The target is a cytosolic protein from Bacillales, or possibly one domain of it. Its site runs from a helix through a loop onto neighbouring strands and includes several acidic side chains. The binder is an antibody Fv.

Target sequence: MDHANIGDFTKNPKTGEISKMSGGGHGQDNINFLEKNGIEYNIEKTYSNGVRVGNVPEHKSKGKRTGTGQAWFPENWTKEEIGRAGDYVANMSAHKDIADGITIFGEYNGVRVGVIKTNGEIGTIFPDNMIQP

Starting design: VH: EVQLVQSGAEVKKPGSSVKVSCKASGGTFRKFRISWVRQAPGQGLEWMGVINVLSGRTNYAQKFQGRVTITADESTSTAYMELSSLRSEDTAVYYCARMKPGKNVLESWGQGTLVTVSS VL: NFMLTQPHSVSESPGKTVTISCTRSSGSIGSNDVQWYQQRPGSAPTTVIYESSKRPSGVPDRFSGSIDSSSNSASLTISGLKTEDEADYYCQSYDSSLRSLVFGGGTKLTVL

Predicted starting complex, target first:
Amino acid sequence: MDHANIGDFTKNPKTGEISKMSGGGHGQDNINFLEKNGIEYNIEKTYSNGVRVGNVPEHKSKGKRTGTGQAWFPENWTKEEIGRAGDYVANMSAHKDIADGITIFGEYNGVRVGVIKTNGEIGTIFPDNMIQP
Amino acid sequence: EVQLVQSGAEVKKPGSSVKVSCKASGGTFRKFRISWVRQAPGQGLEWMGVINVLSGRTNYAQKFQGRVTITADESTSTAYMELSSLRSEDTAVYYCARMKPGKNVLESWGQGTLVTVSS
Amino acid sequence: NFMLTQPHSVSESPGKTVTISCTRSSGSIGSNDVQWYQQRPGSAPTTVIYESSKRPSGVPDRFSGSIDSSSNSASLTISGLKTEDEADYYCQSYDSSLRSLVFGGGTKLTVL
């Protein structure tokens, strides 16, 4: 649960200090954590609905290091709001029979939200980085 | 409210170096990113580089790579820009500016420091 | 990398509306937020538009910013022109590949 909100990080094996962002991290708590640990992030574009897209240059995944590969929900969305968005999208009738690992999309409170299920449960919740209302 | 106050004007000879200071008040300096921007007489704005104070990481414009060094001192809440191997084309007003957190927006500007390079 | 091109100068009468363009040479103007700065003679620049269309506190609502994807440009529009608006105006965006700020060449606005 903190995967979608605060995200996942590696640690420097020599010092034990936070090293690279490795996944998730679509909530404001991720940005707060990045700032606390001096990890660079760039918001390249802010959609009118408040979704922010950009990059984390030291991200473990290449696609998140430049451009708009990383997306964050609006600043005022709490961990609980992100969770509710995921539940809403996963339970839409159009998505009833969608298999694990397939990205499904829906709109919740004006935000286009993606969900990926793992083992029949919500595994990943993120805002669409390319399409917003 | 964040305020940035820069050191006074300097006159330099070609081949020398200059180090301009930028003292911050207000806000939490260790969380700042500080950019440096210069403006030659009658010309436009030219971005030189940025420092993330907390991490110490810098990014410099290609034009200045190898000649510019940007540093910060948390104990005095002061950022510095040093430009070496000065030539007459480096005559300009040098500004520091604080960037909006996580955004590529210059929010608070210092008053500028005139550096004149003449023989 | 890309350049931002602005007209060298524009002029208009008090009370009228002026638009200053900012055209991106490669890649989409919409990929990165665009800022606008005002610089009066002898002064440091100040921000009048950020995130393409937002105004900082204290900036009059007669200043507005917009993006036009078809011309690959941003625009600063100033309505109800006042003599105090006479200044140089710069657009600015961000080049992700160079991690660098990019300024337009600047536009001198004369209010006649």
């Amino acid at each position: 649960m903190d995967h979608a909100n605060i995200g996942d990080f590696t640690k420097n094996p020599k010092t034990g200090e936070i090293s690279k962002m490795s996944g998730g991290g679509h909530g404001q708590d991720n940005i707060n954590f990045l700032e606390k640990n001096g990890i660079e992030y760039n918001i390249e574009k802010t959609y009118s609905n408040g979704v922010r897209v950009g990059n984390v240059p030291e991200h473990k995944s290449k696609g998140k290091r430049t451009g708009t590969g990383q997306a964050w929900f609006p600043e005022n969305w709490t961990k609980e709001e992100i969770g509710r968005a995921g539940d809403y999208v996963a339970n839409m009738s159009a998505h009833k029979d969608i298999a694990d690992g397939i990205t499904i999309f829906g709109e919740y409170n004006g935000v286009r939200v993606g969900v990926i299920k793992t083992n029949g449960e919500i595994g990943t919740i993120f805002p669409d980085n390319m399409i917003q209302p | 409210e964040v305020q940035l106050v820069q050191s006074g004007a300097e006159v330099k000879k070609p081949g020398s170096s200059v180090k301009v200071s930028c003292k911050a008040s207000g806000g939490t300096f260790r969380k700042f990113r500080i950019s440096w921007v210069r403006q030659a007489p009658g010309q436009g704005l030219e971005w030189m580089g940025v420092i993330n104070v907390l991490s110490g990481r810098t990014n410099y414009a290609q034009k200045f790579q190898g000649r510019v060094t940007i540093t910060a001192d948390e104990s005095t809440s002061t950022a510095y820009m040093e430009l070496s191997s000065l030539r007459s084309e480096d005559t300009a007003v040098y500004y520091c500016a604080r960037m909006k957190p996580g955004k590529n927006v210059l929010e608070s500007w210092g008053q500028g420091t005139l550096v004149t390079v003449s023989s | 990398n890309f350049m931002l091109t602005q007209p060298h100068s524009v002029s208009e009468s008090p009370g009228k509306t002026v638009t200053i363009s900012c055209t991106r040479s490669s890649g989409s103007i919409g990929s990165n937020d665009v800022q606008w700065y005002q610089q009066r003679p002898g002064s440091a620049p100040t921000t009048v538009i950020y995130e393409s269309s937002k105004r900082p506190s204290g900036v009059p609502d007669r200043f507005s910013g917009s993006i036009d994807s078809s011309s690959n440009s941003a625009s600063l529009t100033i309505s109800g022109l006042k003599t105090e608006d006479e200044a140089d105006y710069y657009c600015q965006s961000y080049d992700s590949s160079l991690r660098s700020l990019v300024f337009g060449g600047g536009t001198k606005l004369t209010v006649l």

Numbering is sequential along each chain; binder residues are marked VH or VL, and unmarked residues are the target's. None of these binders has been made or assayed, so structures and outcomes alike are computed.

Initially, VH Gly102 in CDR-H3 pairs its backbone with that of Ile43, CDR-L1 and CDR-L3 gather around Glu44, and VH Arg57 and VL Arg99 form salt bridges with Glu40. Each mutant is compared with its template, the best design so far.

When VL Asn32Ser enters the binder, predicted affinity rises, and the mutant becomes the template. In CDR-L1, asparagine hydrogen-bonds to Glu44, whereas serine only grazes it. Losing a bond does not explain the gain, although the smaller residue may fit more easily.

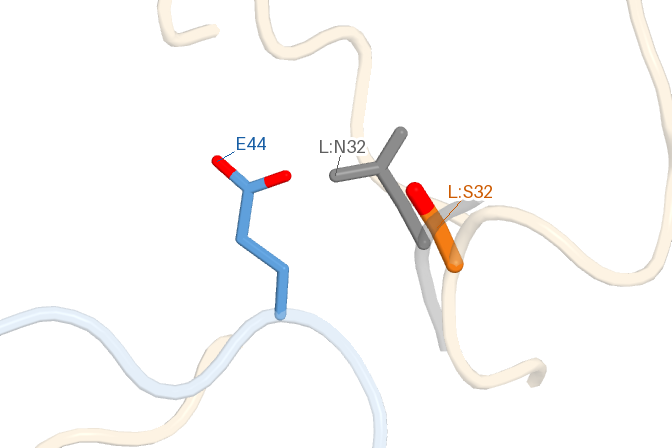
VL Asn32Ser beside Glu44, with the old side chain gray, the new one orange and the target's residues blue. Throughout, dashed lines are the polar contacts of just the one model drawn; only those that persist from model to model count as bonds in the text.

The predicted consequence of VL Ser32Gly is weakened binding. Glycine brushes Glu44 and Lys45, while VL Ser96 loses its hydrogen bond to Glu44 and VL Glu51 its packing against Thr46. Removing the side chain may loosen the loop, and serine stays.

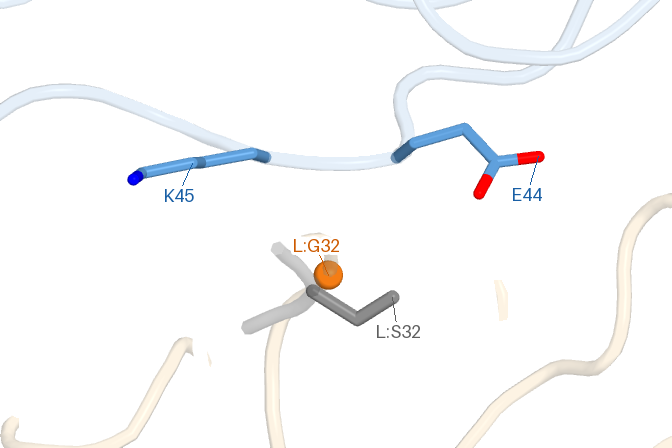
VL Ser32Gly beside Glu44 and Lys45.

For VL Ser32Asn with VL Ser96His, the computed verdict is strongly unfavorable. The hydrogen bond from VL Ser96 in CDR-L3 to Glu44 gives way to a complex that cannot be placed reliably. Histidine may be too bulky, but its effect is inseparable from the return to asparagine.

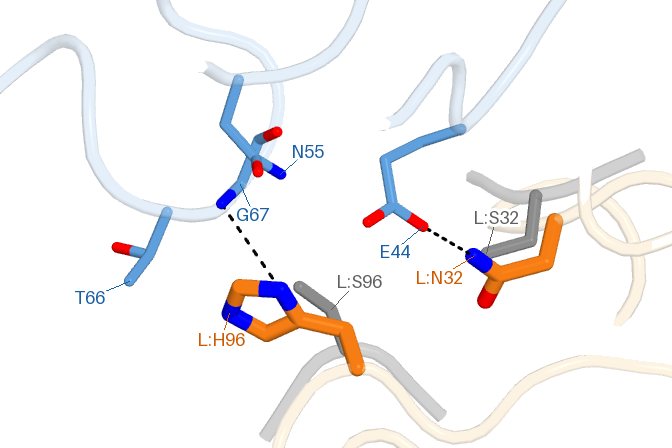
VL Ser96His and VL Ser32Asn with Glu44, Asn55, Thr66 and Gly67.

Computationally, the mutant carrying VH Gly102Arg and VL Ser96Lys binds far less well than the template. Long cationic residues replace small ones bonded to Ile43 and Glu44, and no dependable binding mode emerges. Adding positive charge is apparently not enough at this acidic site.

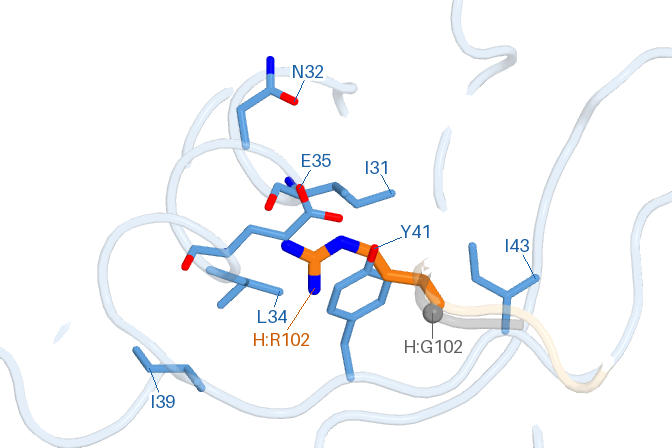
VH Gly102Arg laid onto the template's pose, near Glu35, Tyr41 and Ile43.

When VH Gly102Arg is paired with VL Ser96Gly, predicted affinity falls sharply. The same bonds to Ile43 and Glu44 are at stake, and the docking is again uncertain. With no bulk added in CDR-L3, suspicion falls on the shared arginine, although losing the serine hydroxyl may also matter.

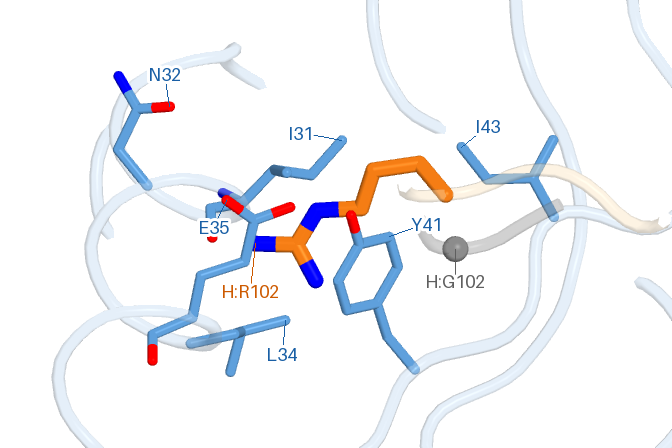
VH Gly102Arg laid onto the template's pose, near Leu34, Glu35, Tyr41 and Ile43.

The modelled consequence of VH Lys103Tyr with VL Asp33Val is strengthened binding, and both are carried forward. Tyrosine packs against Ile43, as lysine does. Valine rests on Glu44, giving up the aspartate's bonds to the Glu44 and Thr46 backbones and its contact with Lys45. Elsewhere, VH Pro101 gains packing against Glu35 and Tyr41 and VH Asn104 a hydrogen bond to Asn42, while other contacts with Gly38, Lys45 and Thr46 lapse. An aromatic ring may suit the nonpolar Ile43, and removing a carboxylate near Glu44 may ease repulsion, but neither mutation can be credited alone.

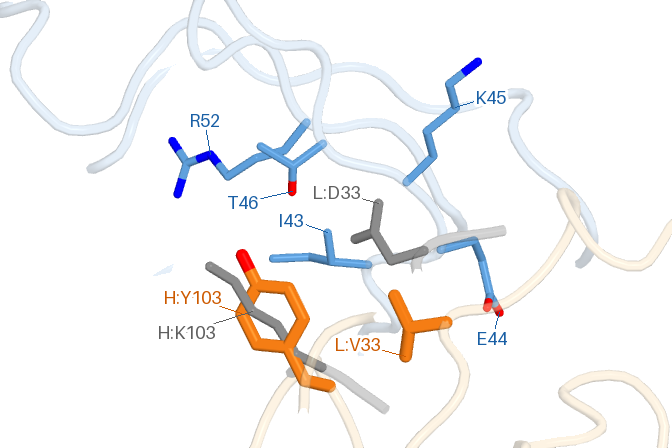
VL Asp33Val and VH Lys103Tyr with Ile43, Glu44, Lys45, Thr46 and Arg52.

VL Ser32Asn with VL Val33Thr is predicted to be strongly unfavorable. Asparagine regains its hydrogen bond to Glu44 and VL Glu51 bonds to Thr46, but threonine scarcely reaches Glu44, and VH Pro101 leaves Glu35 and Tyr41. The new polar contacts seem a poor exchange for the packing.

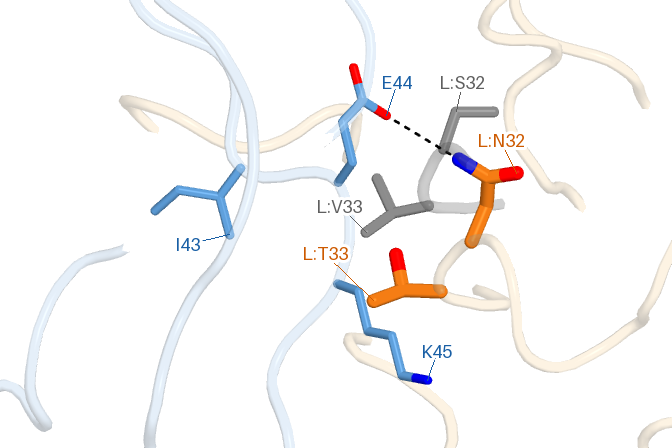
VL Val33Thr and VL Ser32Asn with Ile43, Glu44 and Lys45.

In the computation, the VL Ser96Asn mutant binds less well than the template. Both residues make only glancing contact around Asn42 and Glu44, but VL Tyr94 loses its hydrogen bond to Glu40 and VL Arg99 its packing against Glu58. The larger amide may displace its CDR-L3 neighbours.

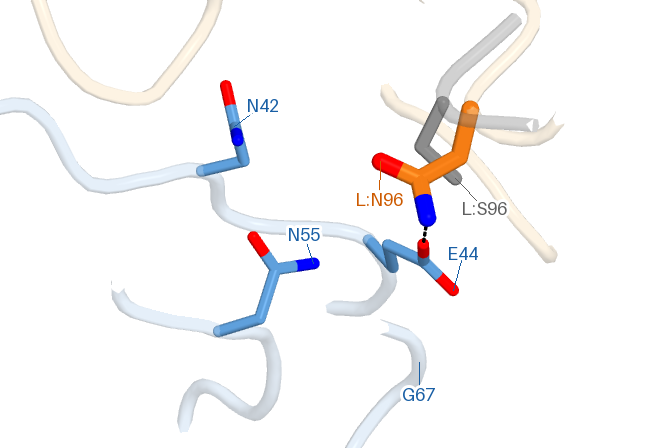
VL Ser96Asn near Asn42, Glu44, Asn55 and Gly67, with the template laid onto the mutant's pose.

With VH Arg57Leu and VL Tyr94Val in the binder, predicted affinity drops steeply. In the template, the CDR-H2 arginine forms a salt bridge with Glu58, and the tyrosine bonds to Glu40 and lies against Asn42. The mutant has no trustworthy placement, plausibly because aliphatic side chains cannot satisfy these carboxylates.

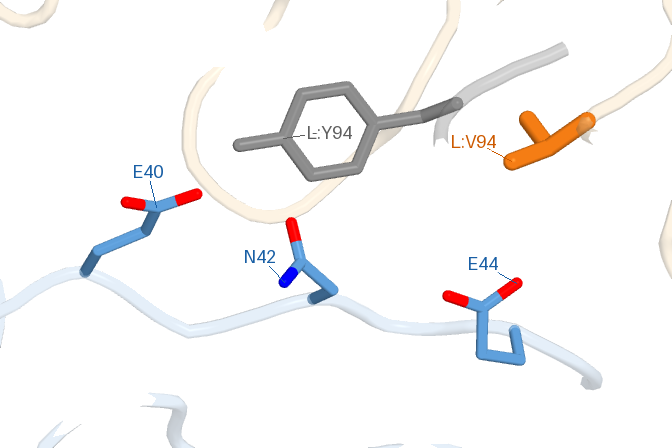
VL Tyr94Val with Glu40, Asn42 and Glu44.

The expected consequence of VL Ser31Gln with VL Ser32Thr is preserved binding, and the template is unchanged. Both serines only skim Glu44. Glutamine remains peripheral, near Glu44 and Thr68, while threonine hydrogen-bonds to Glu44, including backbone to backbone. Once more, bonding from this position brings no evident advantage.

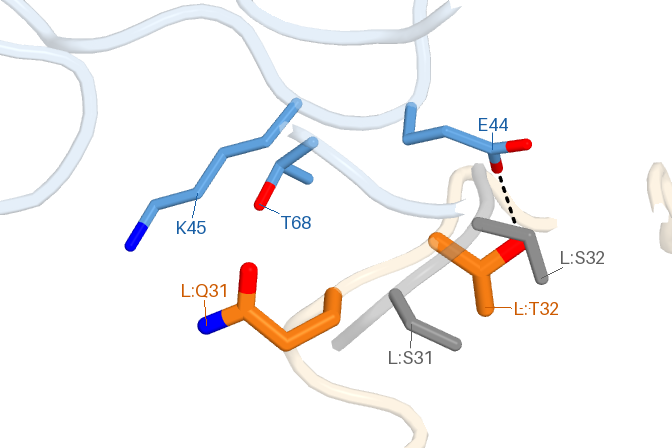
VL Ser31Gln and VL Ser32Thr with Glu44, Lys45 and Thr68.

For VH Lys31Val with VL Ser31Gly, the computed verdict is favorable, and both join the template. The CDR-H1 lysine has no stable partner, whereas valine settles against Gly38, whose lack of a side chain may allow a close approach. VH Arg33 gains packing and a salt bridge with Glu40, and VH Asn52 bonds to the Gly38 backbone. VL Gly31, like the serine, hardly meets Glu44, and packing is lost between VL Val33 and Glu44 and between VL Arg99 and Glu58. The new contacts point to VH, but the mutations are not separated.

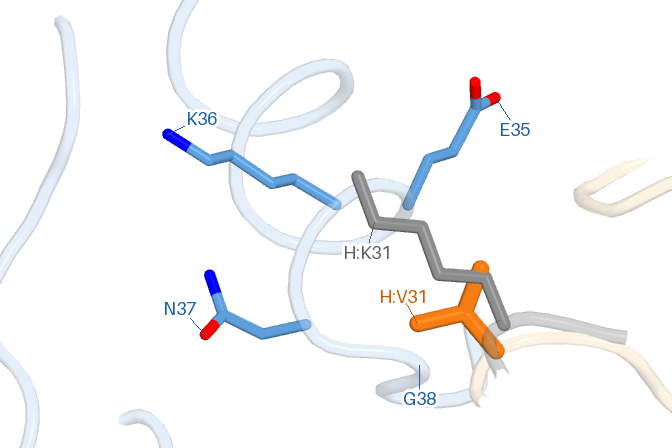
VH Lys31Val near Glu35, Lys36, Asn37 and Gly38, with the earlier binder laid onto the mutant's pose.

Computationally, the mutant with VH Arg33His and VH Gly102Tyr compares very poorly with the template. The original residues supply a salt bridge to Glu40 and backbone bonds to Tyr41 and Ile43; their replacements cannot be positioned with confidence. Histidine is shorter and mostly neutral, and tyrosine may obstruct the backbone pairing.

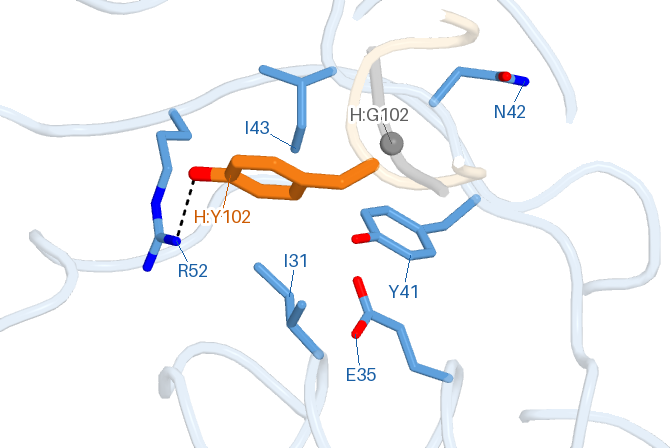
VH Gly102Tyr with Glu35, Tyr41, Asn42 and Ile43.

When VH Gly102Arg and VL Arg99Tyr are introduced, predicted affinity falls greatly. Besides altering the backbone-paired glycine, this removes an arginine that bridges Glu40 and Glu58 and leans on Pro57. No reliable complex results, so crowding and lost charge pairing remain inferences.

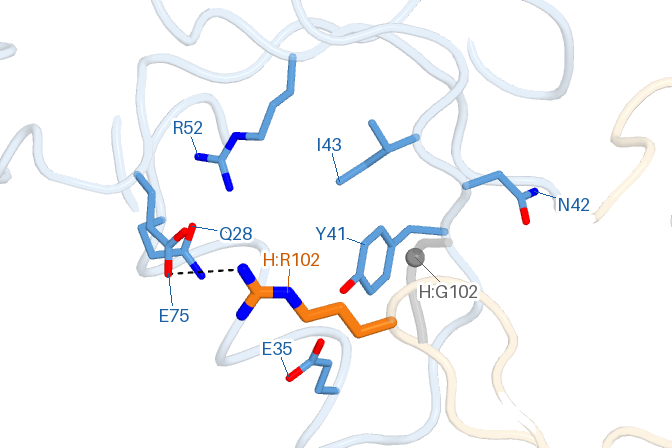
VH Gly102Arg with Glu35, Tyr41, Asn42, Ile43 and Arg52.

The predicted consequence of VH Pro101Arg with VL Ser96Asn is weakened binding. Arginine keeps the proline's contact with Tyr41, trades Glu35 for Gly38 and forms a salt bridge with Glu40. Asparagine keeps the serine's bond to Glu44 but not its packing against Asn42. Although VH Asn52 also gains Glu40, VL Tyr94 loses its bond there and VL Arg99 its salt bridges. The new arginine may compete with CDR-L3, though the asparagine is already unfavorable alone in an earlier template.

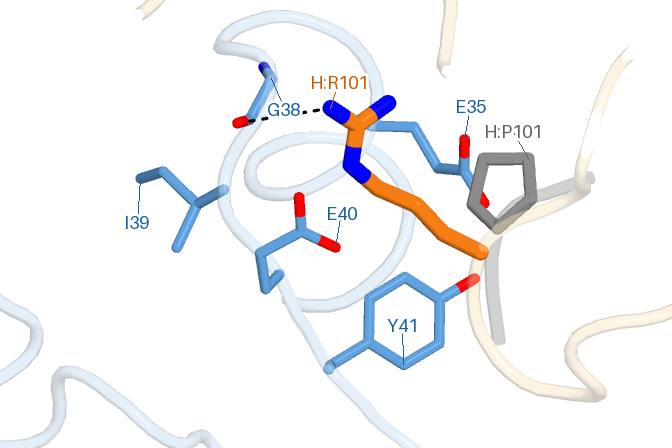
VH Pro101Arg with Glu35, Gly38, Glu40 and Tyr41.

For VH Gly102Ser alone, the computed verdict is strongly unfavorable. Backbone pairing with Tyr41 and Ile43 gives way to an unresolved binding mode. Since even serine suffices, this position probably leaves no room for a side chain or needs a conformation peculiar to glycine.

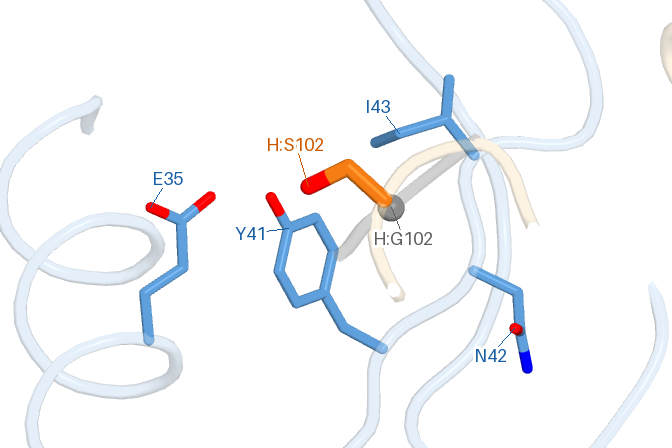
VH Gly102Ser laid onto the template's pose, near Glu35, Tyr41, Asn42 and Ile43.

The best design carries VH Lys31Val, VH Lys103Tyr, VL Ser31Gly, VL Asn32Ser and VL Asp33Val. It is predicted to bind far better than the starting Fv, through a confidently modelled interface.

Final design: VH: EVQLVQSGAEVKKPGSSVKVSCKASGGTFRVFRISWVRQAPGQGLEWMGVINVLSGRTNYAQKFQGRVTITADESTSTAYMELSSLRSEDTAVYYCARMKPGYNVLESWGQGTLVTVSS VL: NFMLTQPHSVSESPGKTVTISCTRSSGSIGGSVVQWYQQRPGSAPTTVIYESSKRPSGVPDRFSGSIDSSSNSASLTISGLKTEDEADYYCQSYDSSLRSLVFGGGTKLTVL

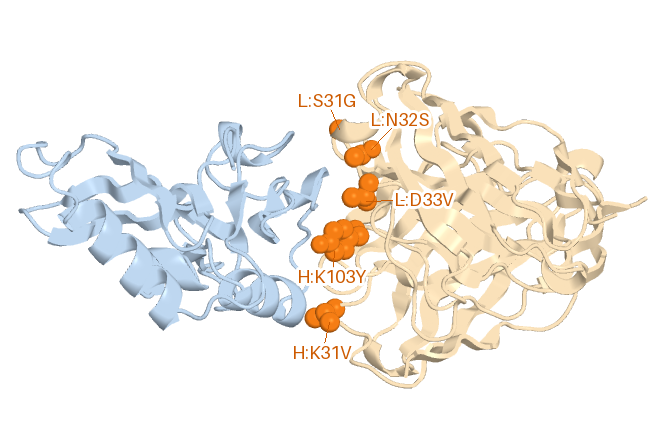
The final complex, with the target pale blue, the binder pale orange and the mutated side chains as orange spheres.

Above all, the predictions favor a CDR-H3 whose backbone pairs with Tyr41 and Ile43 through VH Gly102, flanked by VH Pro101 against Glu35 and Tyr41, VH Tyr103 against Ile43, and VH Asn104 bonded to Asn42. They favor meeting Glu40 and Glu58 with the charges of VH Arg33, VH Arg57 and VL Arg99 and a hydrogen bond from VL Tyr94, and meeting Gly38 with the compact VH Val31 and polar VH Asn52. Near Glu44 they prefer the small VL Ser32 and VL Ser96; the other retained mutations are supported only in pairs. They argue against any side chain at VH position 102, removing the partners of Glu40 and Glu58, enlarging VL Ser96, and adding polar contacts at the expense of existing ones.